Side-chain changes in a minibinder designed against a thioredoxin-like fold protein

The target is a thioredoxin-like fold domain-containing protein from the Terrabacteria group, possibly a single domain of it, with the sequence: MSEIIILTQPSCPNCDKLKMFFKFGLKGKYNDIIKEVSKYENEDIFRELINNYEITSTPAIIINDQVLKDTQPSKVKEFIQMWENQ

The starting design is a 93-residue minibinder with the sequence: NDEEKLFKLLEKDPEFLLKMLDEFYEDFKELLEESDEDDEELRRQFRKFVKARKSFKKYFKNNKLSSFSIKKYVKKLKSFFIFFKKVIKKFLQ

This is the structural model for those sequences.
């Protein structure tokens, strides 16, 4: 069972927009498989993920070994659709 | 609540508002296609939403949006959201 990992941090407007997009744009379809990894609440795993995937900013989305760094709504939809078609 | 957070974010970012209007259009269009033909209020509200979305896109493309006008569009979207929430089952919680 795959997970949609979202990397976030506090005081991050783009993180807030991403969460609102998942909830209202994608109609909460993926809520059960979203795992939020917050910079300060999940510090060890957050640091491991950004180092492993060379992520330099939040938000970012990881599904399996694939990373999306540009989290604009259309890019998020494309990324998820590519994953679902595998 | 998450709805008020959404609307505040939309007031501050017209590009995000544009993207969210596109997503809501697809949702409301699908709802209309699944509904009975005799729900004239649903059809009327959808036509108003389409007109508001088209108007916003026109002014966005022409760089003619003020912060005041963006707030007006968000207020309209709030009204549509309240109406459509009563009619549709929202996303799974």
């Amino acid at each position: 069972m795959s997970e949609i990992i979202i990397l976030t941090q506090p005081s991050c407007p783009n993180c807030d927009k991403l969460k609102m997009f998942f909830k209202f744009g994608l109609k909460g379809k993926y809520n059960d498989i979203i795992k939020e990894v917050s910079k300060y609440e999940n510090e060890d795993i957050f640091r491991e993920l950004i180092n492993n995937y060379e992520i330099t900013s939040t938000p970012a989305i990881i599904i399996n070994d694939q990373v999306l760094k540009d989290t604009q709504p259309s890019k998020v939809k494309e990324f998820i659709q590519m994953w679902e078609n595998q | 609540n998450d709805e008020e957070k959404l609307f505040k974010l939309l007031e501050k970012d017209p590009e995000f508002l544009l993207k969210m209007l596109d997503e809501f259009y697809e949702d409301f269009k699908e709802l209309l296609e699944e509904s009975d033909e005799d729900d004239e209020e649903l059809r009327r509200q959808f036509r108003k939403f389409v007109k508001a979305r088209k108007s916003f896109k026109k002014y966005f493309k022409n760089n003619k949006l003020s912060s005041f006008s963006i707030k007006k569009y968000v207020k309209k979207l709030k009204s549509f959201f309240i109406f459509f929430k009563k009619v549709i089952k929202k996303f799974l919680q």

The site on the target is mostly helical. It includes nonpolar residues (P13, M20, F21, F24, L26 and P73), G25, the polar Q72 and S74, the acidic D16, and the lysines K17, K23, K27 and K77. In the starting design, binder helix 1 lies against target D16, K17, M20, K23 and F24, and D13 in the following loop pairs with target K17. Binder helix 2 covers target K17, F21, F24, G25, K27, P73 and K77, while F81 of helix 4 reaches target F24.

All structures and effects on binding described here come from computation, and none is measured. Each trial makes one or more changes to the binder and is compared with the parent sequence, meaning the best design up to that point.

Trial 1 combines L9K and D13E, and the pair is computed to be strongly unfavorable. In the parent, binder L9 packs against target D16 and K17, and binder D13 forms a salt bridge with that same lysine. The variant cannot be placed on the target with confidence. A lysine at position 9 would bring positive charge next to target K17, and a glutamate at 13 would shift the carboxylate that pairs with it. Either could be responsible, and the changes are not kept.

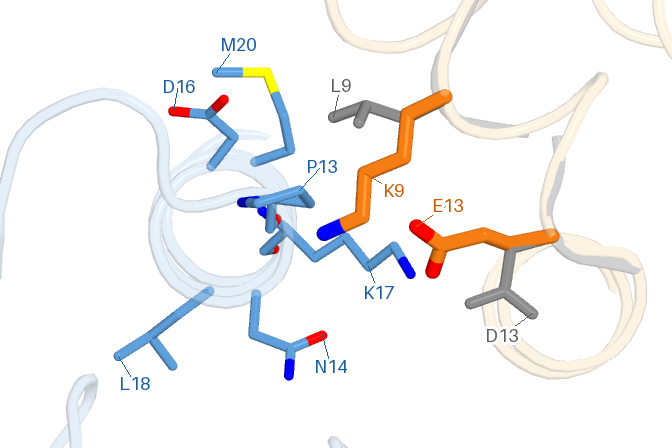
L9K and D13E overlaid on the parent pose near target D16, K17 and M20, with old side chains in gray, new ones in orange and target residues in blue. Dashes in these pictures mark polar contacts in a single prediction; a bond that most other predictions lack is treated as absent in the text.

In trial 2, L6E is computed to be highly unfavorable. Binder L6, in helix 1, rests on target M20 and F24, and with glutamate in its place no reliable binding pose emerges. The likely cause is that a carboxylate must give up water to sit against methionine and phenylalanine, which offer little in return. L6 stays.

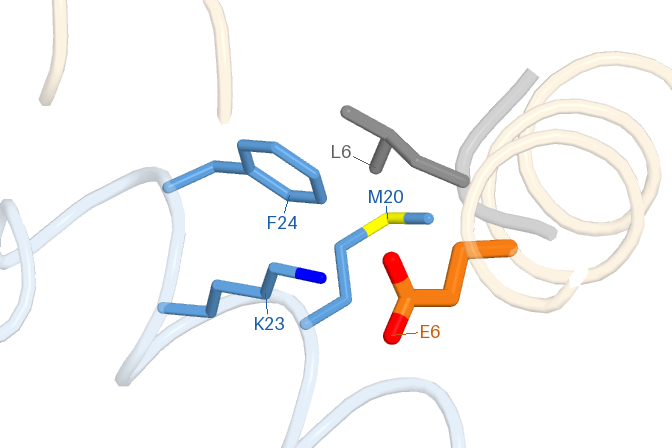
L6E beside target M20, K23 and F24.

Trial 3 introduces F91W and L92F, which together are computed to be about neutral. Both positions lie near the end of binder helix 4, and neither makes a lasting contact with the target before or after. The larger aromatic groups apparently have nothing on the target to engage, and the parent sequence is unchanged.

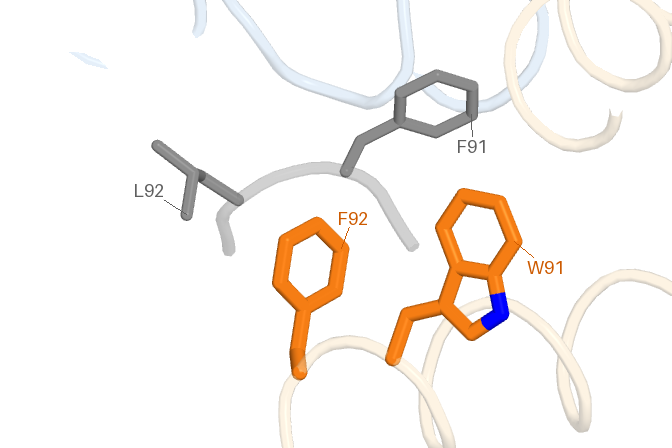
F91W and L92F, with no target residue close enough to be shown.

L6M, in trial 4, is computed to be unfavorable. The methionine touches target M20 and F24 just as the leucine does, so the contacts alone do not account for the difference. One possibility is that branched leucine fills this space better than a thin, flexible chain. The loss is smaller than with glutamate, consistent with a position that needs nonpolar character and is also sensitive to shape. Leucine is retained.

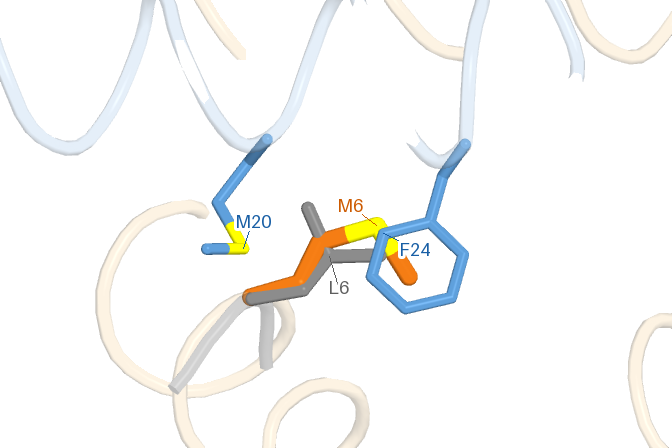
L6M against target M20 and F24.

Trial 5 pairs D2H with F91I and is computed to be very unfavorable, leaving the binding pose uncertain. In the parent, binder D2 sits at the start of helix 1, touches target M20, K23 and F24, and forms a salt bridge with K23. Histidine cannot supply that negative charge. Since binder F91 is away from the interface and tolerates tryptophan in trial 3, D2H is the more probable cause, although it is not tested alone. Both changes are dropped.

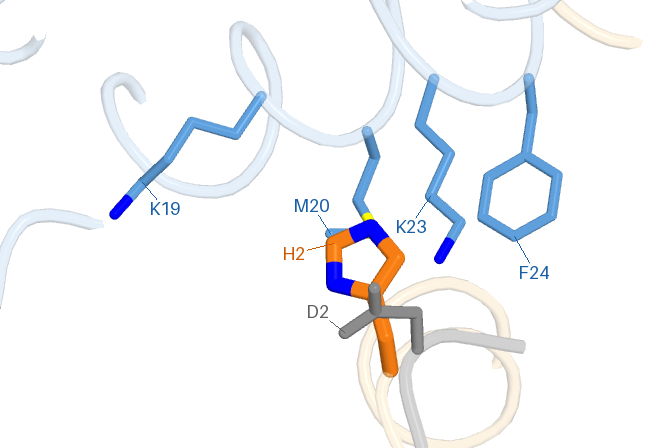
D2H overlaid on the parent pose near target M20, K23 and F24.

For F91A in trial 6, the computed effect is essentially neutral. Neither the phenylalanine nor the alanine is in steady contact with the target. That the whole ring can be removed suggests binder position 91 contributes little to predicted binding, and it adds to the suspicion on D2H in trial 5. The parent keeps F91.

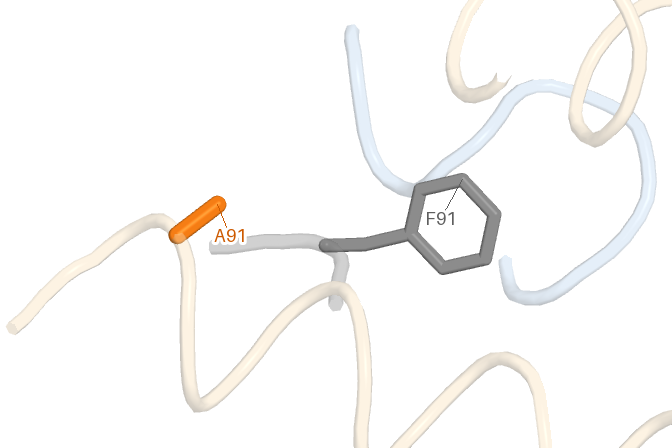
F91A, with no target residue within drawing range.

Trial 7 makes L6I and D27Q, a combination computed to be strongly unfavorable. The variant has no dependable pose, whereas the parent has binder L6 on target M20 and F24 and binder D27, in helix 2, in a salt bridge with target K27. Isoleucine branches closer to the backbone than leucine and may fit poorly, while glutamine removes a charge and lengthens the side chain. The trial cannot separate these effects, and neither change is adopted.

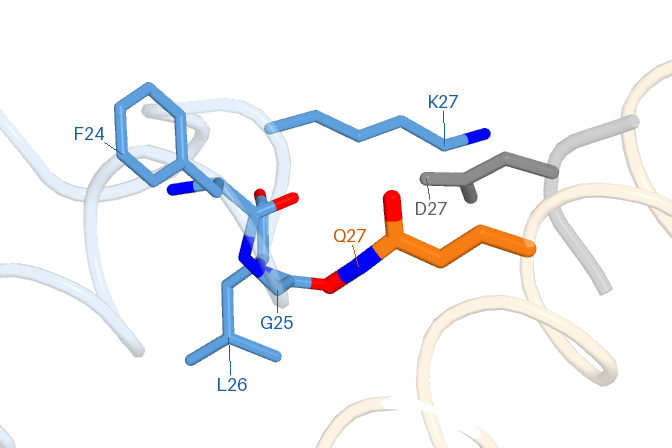
D27Q near target F24, G25, L26 and K27.

In trial 8, E3R with M20Y is computed to be unfavorable by a wide margin. In the parent, binder E3 lies against target F24, and binder M20, in helix 2, packs against target F21 and F24. The variant's position on the target is poorly defined. A rigid tyrosine may not fit between the aromatic rings as methionine does, and arginine adds positive charge facing a lysine-rich site. These explanations remain unresolved, and the parent stands.

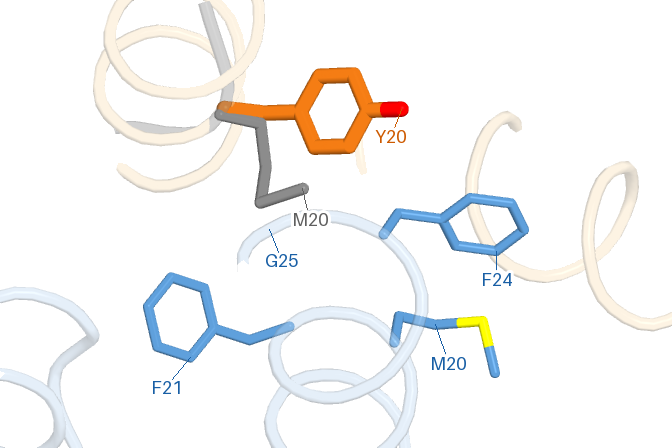
M20Y overlaid on the parent pose near target M20, F21, F24 and G25.

Trial 9 tests D13G, which is computed to be highly unfavorable. Glycine removes the side chain that forms the salt bridge with target K17, and a well-defined pose is again lacking. It may also loosen the loop between binder helices 1 and 2. Because the change is made alone, it shows that D13 matters to the prediction, whether through its charge, its effect on the loop or both. D13 is kept.

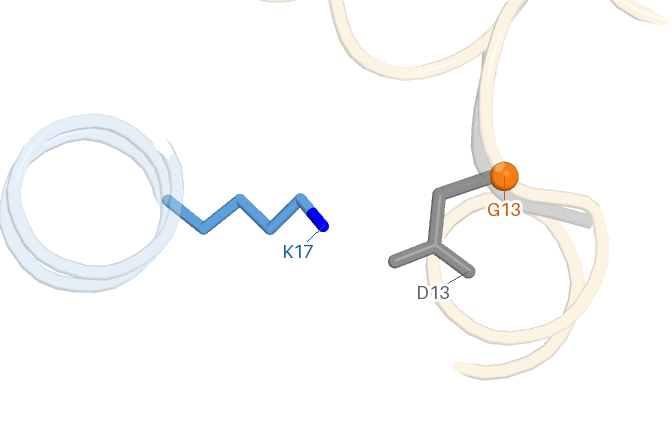
D13G overlaid on the parent pose beside target K17.

K19E, in trial 10, is computed to be favorable. The lysine at this position in binder helix 2 only leans on target P73. Glutamate keeps that contact and adds hydrogen bonds to both the backbone and the side chain of target S74. A carboxylate is a good acceptor for a backbone NH and a serine hydroxyl, which plausibly explains the gain, and the charge reversal may also suit the nearby target lysines. This variant becomes the parent sequence.

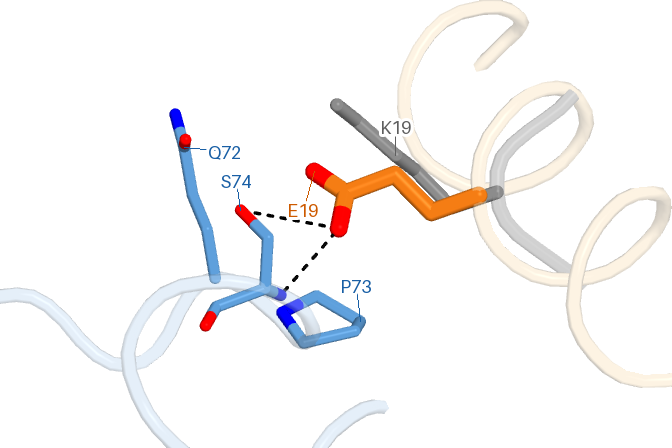
K19E beside target Q72, P73 and S74.

Trial 11 combines K5L and E23Q and is computed to be favorable. In the current parent, binder K5 in helix 1 forms a salt bridge with target D16. Leucine gives up the bridge but still touches D16 and also reaches target M20, extending the nonpolar contact next to binder L6. In helix 2, binder E23 lies on target F21 and forms a salt bridge with target K77. Glutamine stays on F21, hydrogen bonds to K77, and gains packing and a backbone hydrogen bond at target G25. Added packing and hydrogen bonding thus appear to outweigh the lost charge pairs, although the share due to each change is unknown. Both are carried forward.

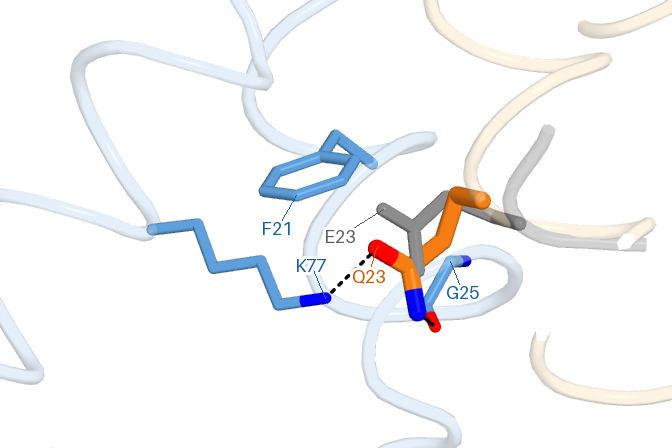
E23Q among target F21, G25 and K77.

In trial 12, E19A together with F81I is computed to be unfavorable. Alanine still touches target P73 but cannot make the hydrogen bonds to target S74, and isoleucine in helix 4 loses the contact that binder F81 makes with target F24. New contacts appear between binder L9 and target M20 and between binder I88 and target K27, but they seem not to compensate. Either loss could explain the result, and the parent is retained.

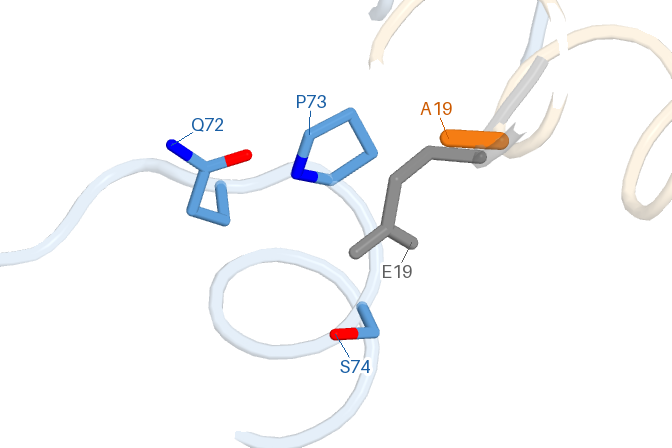
E19A near target Q72, P73 and S74.

Trial 13 makes the single change E19Y, which is computed to be unfavorable. Tyrosine packs against target F21, P73 and S74, but the hydrogen bonds to S74 disappear. Its neighbors also adjust: binder M20 moves from target F21 to G25, and binder Q23 no longer packs against G25. Across lysine, alanine, tyrosine and glutamate, only glutamate hydrogen bonds to S74, which suggests that this polar link is worth more than a broader contact surface. E19 remains.

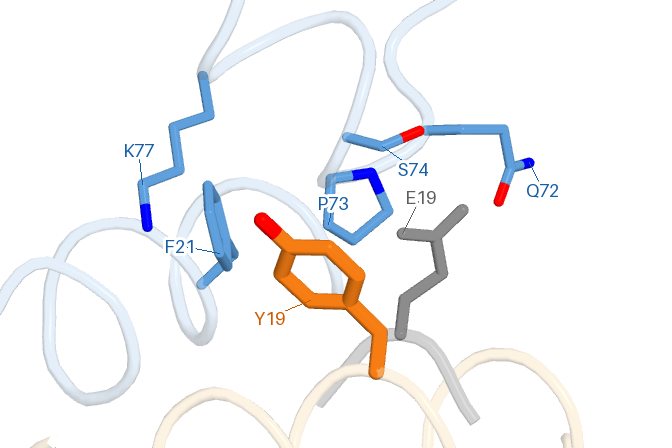
E19Y near target F21, P73, S74 and K77.

L9F, in trial 14, is computed to be strongly unfavorable. Phenylalanine preserves the contacts of binder L9 with target D16 and K17 and adds one with target P13, so the contacts give no clear reason for so large a loss. The ring may be too bulky for helix 1 to settle properly against the target. The parent keeps L9.

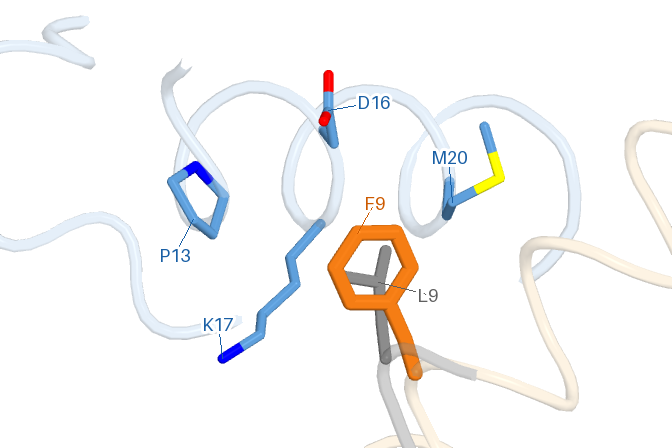
L9F near target P13, D16, K17 and M20.

In trial 15, D27N is computed to be favorable. Asparagine gives up the salt bridge between binder D27 and target K27, but it still packs against that lysine and forms a hydrogen bond to the backbone of target G25. Binder Q23 loses its own hydrogen bond to G25, so the gain is not simply an extra bond. Unlike aspartate, an amide can donate to a backbone carbonyl, and the short asparagine may be well placed to do so. The glutamine of trial 7 accompanies L6I and gives no clean comparison. D27N enters the parent sequence.

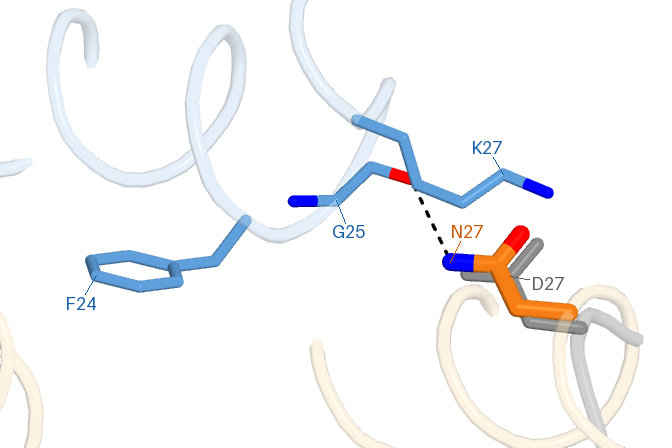
D27N beside target F24, G25 and K27.

Trial 16 pairs N63G with I88F, and the computed effect is roughly neutral. Binder position 63 lies in a loop and position 88 in helix 4, and neither holds a steady contact with the target in the parent or the variant. With nothing gained at either position, the changes are not carried forward.

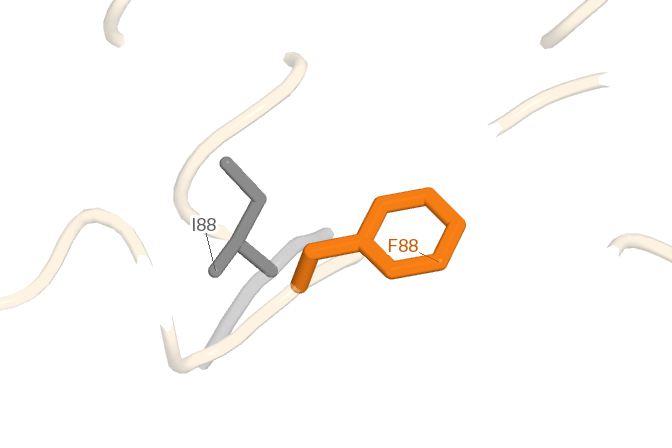
I88F, with no target residue near enough to be drawn.

The best design overall is the product of trial 15, which carries K5L, K19E, E23Q and D27N. Relative to the starting design it is computed to be strongly favorable, and its interface is predicted with confidence. In this model, binder E30 forms a salt bridge with target K27, so that lysine has an acidic partner even without D27. The sequence is: NDEELLFKLLEKDPEFLLEMLDQFYENFKELLEESDEDDEELRRQFRKFVKARKSFKKYFKNNKLSSFSIKKYVKKLKSFFIFFKKVIKKFLQ

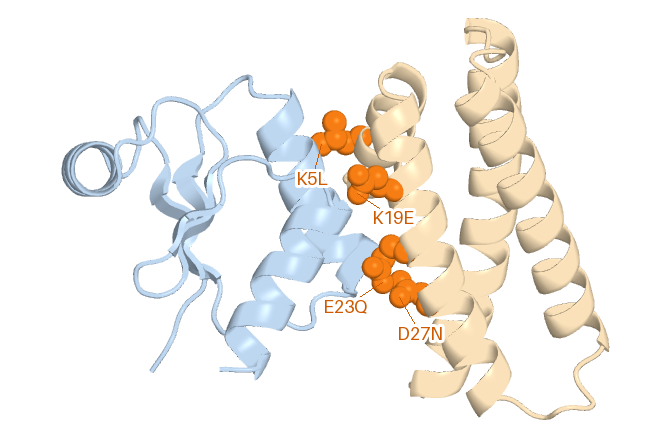
The final complex, with the target in pale blue, the binder in pale orange and the side chains that differ from the start as orange spheres.

The predictions favor a binder that covers the target's nonpolar residues with side chains of closely matched size. Leucine is preferred at binder position 6, against target M20 and F24, and at position 9, against target D16 and K17. Binder F16, M20, F24 and F81 complete the packing around target F21, F24 and P73, though none is tested alone. Around this patch, the predictions favor aspartate at binder position 13 for target K17 and probably at position 2 for target K23, glutamate at 19 to hydrogen bond with target S74, and asparagine at 27 for the backbone of target G25. Leucine at 5, reaching target M20, and glutamine at 23, bonding to target K77, are favored as a pair.

The changes to avoid, according to the predictions, are a negative charge or a methionine at binder position 6, phenylalanine at 9, glycine at 13 and tyrosine at 19. Changes tried away from the interface, at binder positions 63, 88, 91 and 92, offer no predicted benefit. Salt bridges need to be judged individually: those to target K17 and probably K23 appear worth keeping, while those made by binder K5, E23 and D27 can give way to neutral side chains that pack or hydrogen bond well.